Mutating a nanobody against a DNA polymerase beta domain-containing protein

The target is a DNA polymerase beta domain-containing protein from Bacteroidota.

Target sequence: MDLMAILKERYSDFVELCRTHKVDKIYAFGSSVTNHFNPQKSDIDLVVKVDIDDPVDRGEALLSLWDNLEELFKRKVDLLTEDSIRNPYLKANINRTKKLIYDGEGEKVFV

Starting nanobody, numbered sequentially along the chain: QVQLQESGGGLVQAGGSLRLSCAASGNTDKIAIVGWYRQAPGKEREFVAAIDWGGSPIYADSVKGRFTISRDNAKNTVYLQMNSLKPEDTAVYYCASGANRYWGQGTQVTVSS

Predicted starting complex, target first:
């Protein structure tokens, strides 16, 4: 089952998870958003921003969010924040190919 | 399942440095986000730092500027470089993957005045 199919099947669970962790935006990138996605083997690559200012609360939310995303998707999730992308060529390539899958404004999932 | 093993703790004088390691084995797909926590005697476990897969760190204010978290994904190991150590940093330090899923057994850090 590919990423979009999982999001459709688990829509309410995904929205609830994002809301309880104060997710601002989630983007998918890499094989998660291409025609070469292998439902059995491909990792899910996500970039996330959470709307939490306190660093302790933000760190704990990211650890918890990662746990729950892997449980929801039943596969490896590579979870990054926008600040983790330090290589400018990699950052530009991710920004060119990434697709928004969740927007916390309006709690909208883009499938 | 992933197994996490901390090492690098010990006794150090105030102002000194230690480097902790958290080595992952088993299912090393389960270390996308790793955190360090610490627990001093008679106190609750507290968050110290976390690092995501791409290397972006988050620090508690009490250690910011003194501690540096890093990772070597080829070795499945996360490090905590602790500089300018203070007696109040004395604790058992734990690495964890996820909030409640996988924890190491801990390594003791004792900072003497």
């Amino acid at each position: 089952m590919d990423l979009m199919a999982i999001l459709k099947e688990r829509y309410s669970d995904f929205v609830e998870l994002c809301r309880t962790h104060k997710v601002d935006k989630i983007y998918a990138f890499g094989s998660s958003v291409t025609n070469h996605f292998n439902p059995q083997k491909s990792d899910i690559d996500l970039v996330v921003k959470v709307d939490i200012d306190d660093p302790v609360d933000r760190g704990e939310a990211l650890l918890s969010l990662w746990d729950n995303l892997e449980e929801l998707f039943k596969r490896k999730v590579d979870l990054l924040t926008e600040d983790s992308i330090r290589n400018p060529y990699l950052k530009a390539n991710i920004n060119r190919t990434k697709k928004l899958i969740y927007d916390g404004e309006g709690e909208k999932v883009f499938v | 399942q992933v197994q996490l093993q901390e090492s690098g703790g010990g006794l150090v004088q105030a102002g000194g440095s230690l480097r902790l390691s958290c080595a992952a084995s088993g299912n090393t797909d389960k270390i996308a986000i790793v955190g360090w926590y610490r627990q001093a005697p008679g106190k609750e476990r507290e968050f110290v730092a976390a690092i995501d897969w791409g290397g972006s760190p988050i620090y508690a204010d009490s250690v910011k500027g003194r501690f540096t978290i890093s990772r070597d994904n080829a070795k499945n190991t996360v490090y905590l470089q602790m500089n300018s150590l203070k007696p109040e940093d004395t604790a058992v330090y734990y690495c964890a993957s996820g909030a409640n899923r996988y924890w190491g057994q801990g390594t003791q850090v004792t900072v003497s005045s």

All structures and outcomes here are computed predictions, and none has been tested by experiment.

1. Q: Would R101V, in the binder's CDR3, be a predicted gain or loss for binding? A: A loss, and the starting design remains the template, the best design so far. R101 rests against target W66 and D67 and forms salt bridges with D67 and E70. The mutant cannot be placed reliably, probably because short, uncharged valine cannot pair with those acids.

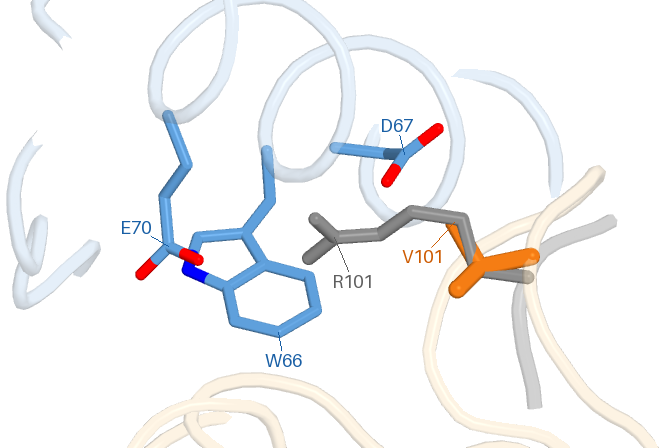
R101V near target W66, D67 and E70, with the old side chain gray, the new one orange and target residues blue. Throughout, dashed lines are the polar contacts of just the one model drawn; the text counts only contacts that most of the models share.

2. Q: Does K30R, in CDR1, cost any predicted binding? A: Yes, a great deal, so the template stays. K30 forms a salt bridge with target E70, whereas the mutant has no dependable binding position. Arginine keeps the positive charge, and the contacts do not explain so large a drop.

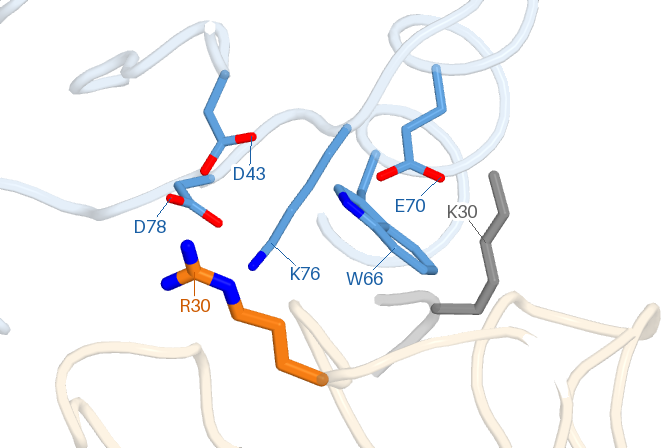
K30R overlaid on the template's pose, with target W66, E70, K76 and D78.

3. Q: If the binder carried A99K in CDR3, would predicted binding get stronger? A: Yes, and this mutant becomes the template. A99 touches target S64 and hydrogen-bonds through its backbone to D67. Lysine keeps both contacts, lies against target L63 and adds a salt bridge with E60. Its long, positively charged side chain seems well suited to this acidic helix. Elsewhere, binder F47 gains target L63, binder N100 makes a backbone hydrogen bond to D67, and binder I33 loses L62.

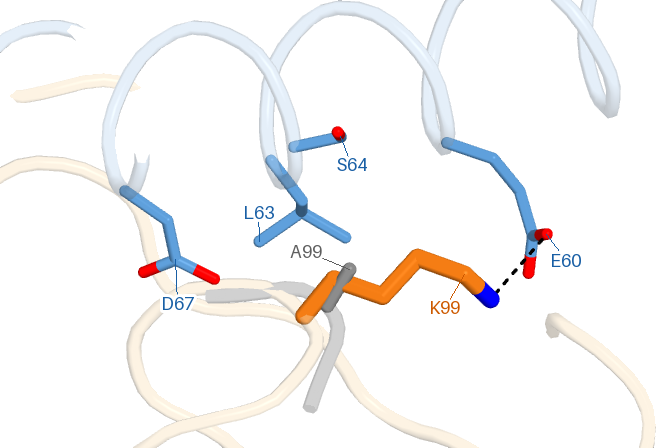
A99K with target E60, L63, S64 and D67.

4. Q: Tighter or looser predicted binding after D52S and G54R, both in CDR2? A: Much looser, and both mutations are dropped. D52 hydrogen-bonds to target T81, including its backbone, and to S84, while G54 only grazes target L80 and S84. No trustworthy complex emerges. Serine may be too short for those bonds, or arginine too bulky for the space, but the effects cannot be separated.

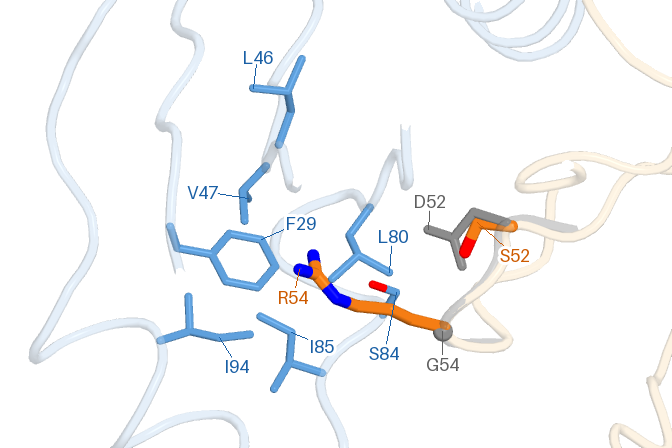
D52S and G54R overlaid on the template's pose, with target L80, S84 and I85.

5. Q: Would A32L in CDR1 with I58W in CDR2 be an expected gain or loss? A: A large loss, leaving the template unchanged. A32 sits against target W66, and I58 against target P55 and G59. The mutant's position is uncertain. Both mutations add bulk where the surfaces already meet, so crowding at either site is plausible.

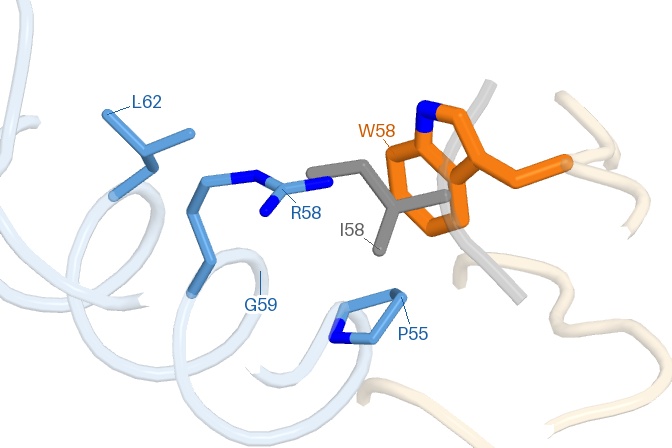
I58W with target P55, R58, G59 and L62.

6. Q: Does G55S, in CDR2, cost anything in modelled binding? A: Yes, it costs heavily and is discarded. G55 only brushes target S84 and R86, yet the mutant finds no convincing fit. Those faint contacts explain little; the loop may need a backbone shape that glycine adopts more easily.

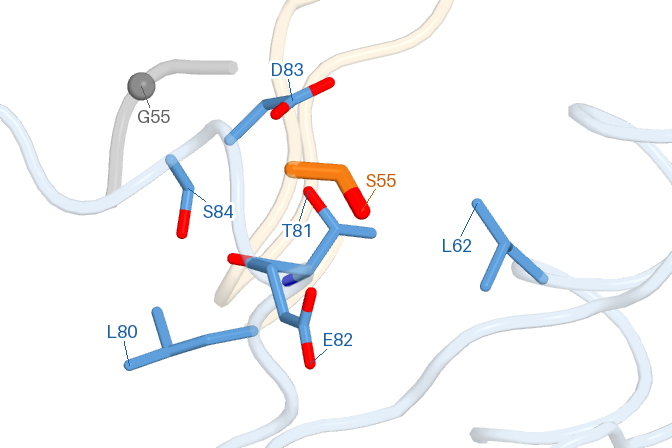
G55S overlaid on the template's pose, with target T81, D83 and S84.

7. Q: With D29K in CDR1 and W53Y in CDR2, would predicted binding strengthen? A: No, it would weaken sharply, so neither is kept. D29 forms a salt bridge with target K76, and W53 leans on target L80. The mutant cannot be positioned with any certainty. Lysine could repel K76 and tyrosine offers a smaller ring to L80, so either mutation might be responsible.

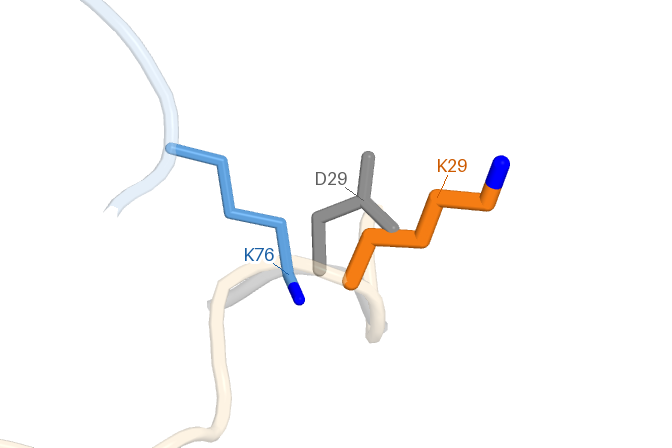
D29K with target K76.

8. Q: Is binding predicted to be tighter or looser after A32S and I33M in CDR1? A: Tighter, and both enter the template. Serine keeps alanine's contact with target W66 and adds hydrogen bonds to the backbone of target V77 and L79. Methionine, like isoleucine, touches target L63 and W66, but trades L79 for L62. Binder W53 gains target D78 and a backbone-to-backbone hydrogen bond with L79, while binder F47 loses L63. A closer fit along the target's strand may be what helps, though neither mutation can be credited alone.

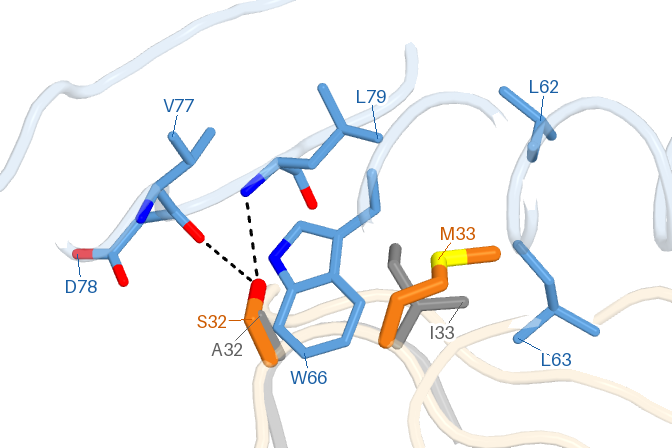
A32S and I33M with target L62, L63, W66, V77 and L79.

9. Q: Would D52Q, in CDR2, be a computed gain or loss for binding? A: A large loss, and the template keeps aspartate. D52 hydrogen-bonds to target T81 and S84, whereas the mutant has no reliable placement. Glutamine can also form hydrogen bonds, but it is longer and neutral. The site appears to need aspartate's reach or charge, which would also fit the mutant carrying D52S.

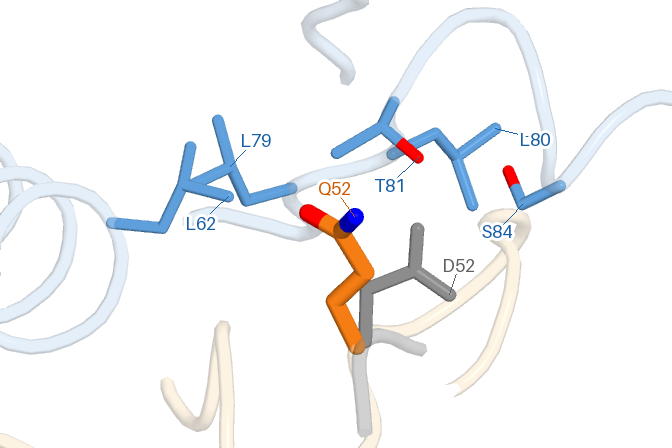
D52Q overlaid on the template's pose, with target L80, T81 and S84.

10. Q: Do I31P and V34N, in CDR1, cost any predicted binding? A: No, they gain binding, and the template takes both. I31 has no lasting target contact, while proline settles against target W66. Asparagine, like valine, just skims target L63. Binder F47 regains L63 and binder K99 forms a backbone-to-backbone hydrogen bond with it, though binder R101 loses its contact and salt bridge with target D67. Proline may stiffen the loop and stack well on tryptophan, but its share of the gain is unknown.

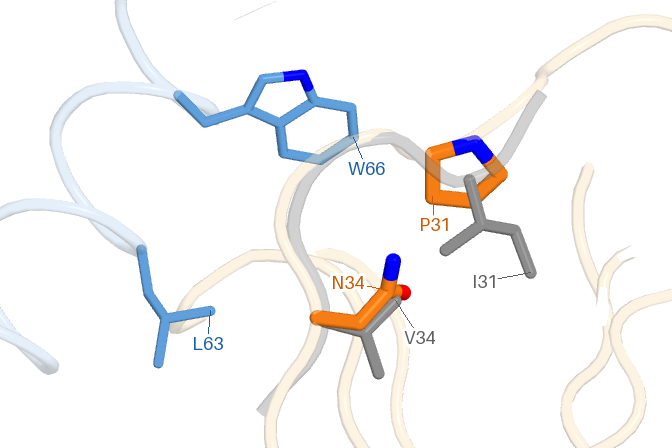
I31P and V34N with target L63 and W66.

11. Q: If the binder carried G54A and S56G in CDR2, would modelled binding get stronger? A: No, it would stay about the same, and the template stands. Alanine turns glycine's light touches into firmer contact with target L80 and S84. S56 lies against target D83 and S84, but its replacement hardly reaches S84. The changes may offset each other, or both may matter little.

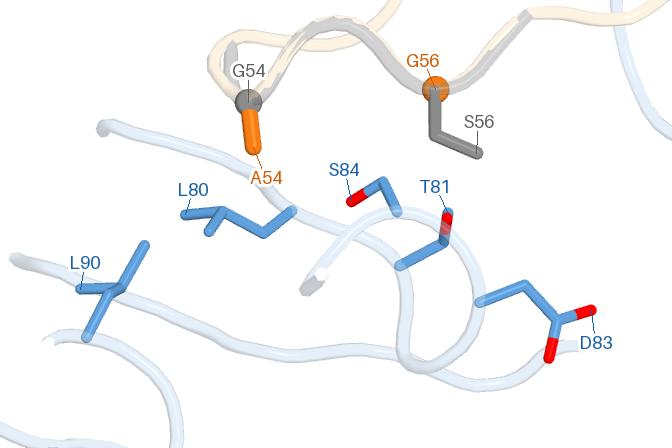
G54A and S56G with target L80, D83, S84 and L90.

12. Q: Tighter or looser predicted binding after I58L in CDR2? A: Looser, so isoleucine stays. I58 fits against target P55 and G59, while leucine meets target R58 instead. The two side chains are equally large and similarly hydrophobic, so shape probably matters here, consistent with the mutant carrying I58W.

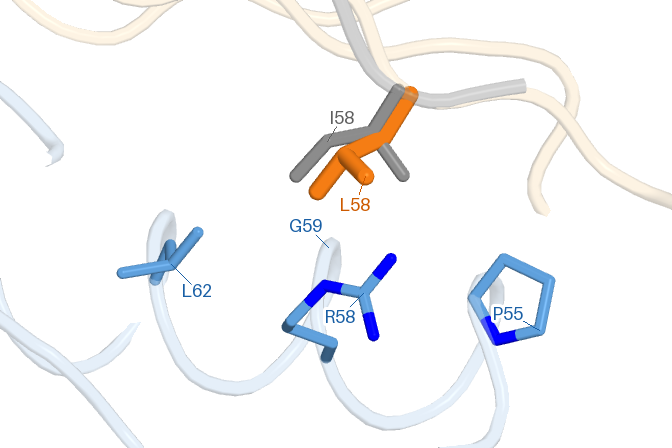
I58L with target P55, R58 and G59.

13. Q: Would A50V in CDR2 with R101F in CDR3 be a predicted gain or loss? A: A loss, and neither is carried forward. Valine keeps alanine's contact with target L63 and adds G59. Phenylalanine moves to target L63, giving up arginine's contact with W66 and salt bridge with E70. Binder M33 gains target L79 and binder I58 gains R58, but binder F47 loses L63 and K99 loses its backbone bond to it. The missing charge is a likely cause, given R101V, though A50V may contribute.

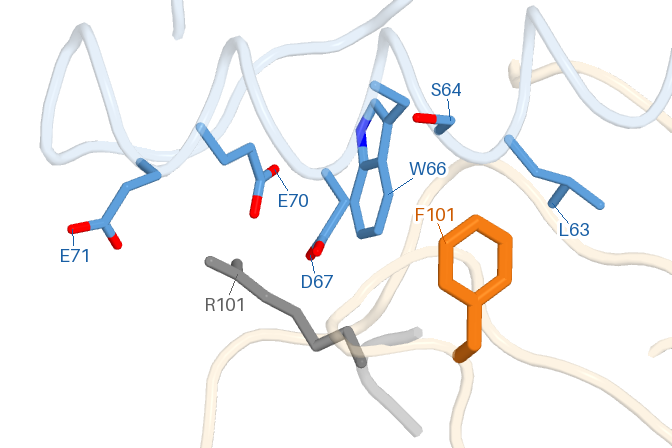
R101F with target L63, W66, D67 and E70.

14. Q: Does S32G, in CDR1, cost anything in expected binding? A: No, binding holds at about the same level, and the template keeps serine. S32 hydrogen-bonds to target W66 and the backbone of V77 and L79, whereas glycine only brushes W66 and V77. Binder P31 and R101 lose W66 and binder K99 loses its backbone bond to L63, while R101 regains target D67. Serine's hydrogen bonds therefore look dispensable in this template, and small size may matter more.

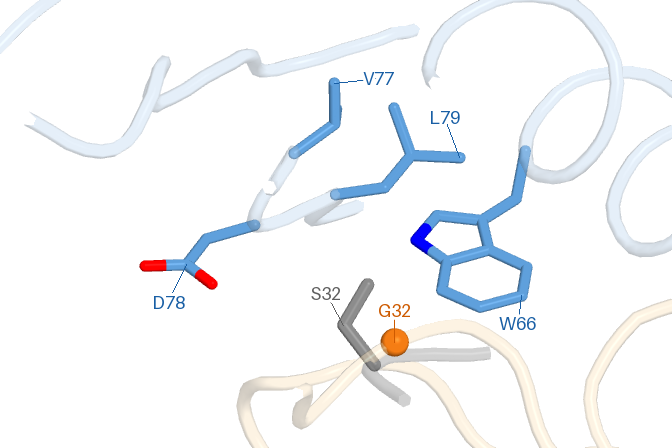
S32G with target W66, V77 and L79.

15. Q: With N34G and G35E in CDR1, would predicted binding get stronger? A: No, it would be far weaker, and both are set aside. N34 and G35 make only glancing contact with target L63, and the mutant settles into no clear arrangement. Glutamate may force bulk and charge against that leucine, or glycine at 34 may loosen the binder's fold; the contacts cannot say which.

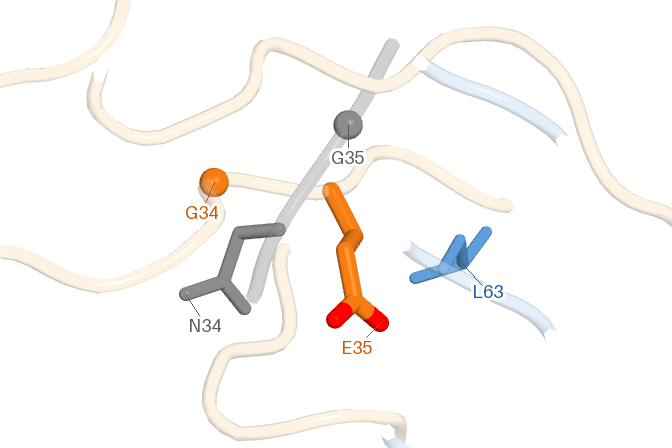
N34G and G35E with target L63.

16. Q: Tighter or looser modelled binding after M33V in CDR1 and R101N in CDR3? A: Much looser, so the template is unchanged. M33 nestles against target L62, L63 and W66, while R101 touches W66 and pairs with E70. The mutant yields no credible complex. Valine may underfill the hydrophobic patch and asparagine cannot form a salt bridge, so either or both could explain the drop.

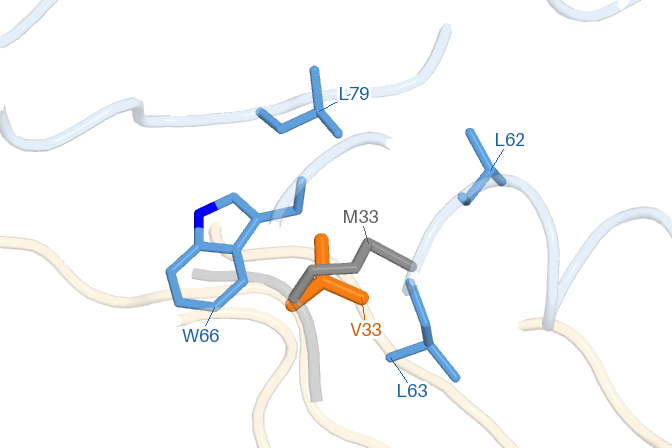
M33V overlaid on the template's pose, with target L62, L63, W66 and L79.

The best design overall is mutant 10, which carries I31P, A32S, I33M, V34N and A99K. It is predicted to bind far better than the starting nanobody, with a confidently modelled interface.

Final sequence: QVQLQESGGGLVQAGGSLRLSCAASGNTDKPSMNGWYRQAPGKEREFVAAIDWGGSPIYADSVKGRFTISRDNAKNTVYLQMNSLKPEDTAVYYCASGKNRYWGQGTQVTVSS

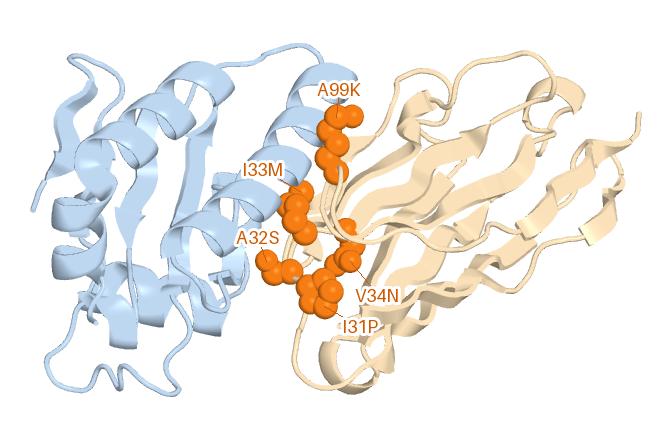
The final complex, with the target pale blue, the binder pale orange and the side chains that differ from the start as orange spheres.

What does this target want from a binder? The predictions favor hydrophobic cover for target L62, L63 and W66, with positive charge for the acids on the same helix. Binder P31 and M33 supply that cover, helped at L63 by A50 and framework Y37 and F47. Binder K99 pairs with target E60, and binder R101 with E70. A small residue, serine or glycine, suits binder position 32.

In CDR2, the predictions favor D52 for hydrogen bonds to target T81 and S84, and isoleucine at 58 against target P55 and G59. The design also retains W53 along the target's D78 to L80 strand, and glycine at 55.

The predictions argue against removing the charge at binder position 101, replacing D52, or making the seemingly mild mutations K30R, G55S and I58L. Bulky side chains at binder positions 32, 35, 54 and 58, and charge reversal at 29, also look risky, although those mutations appear only in pairs.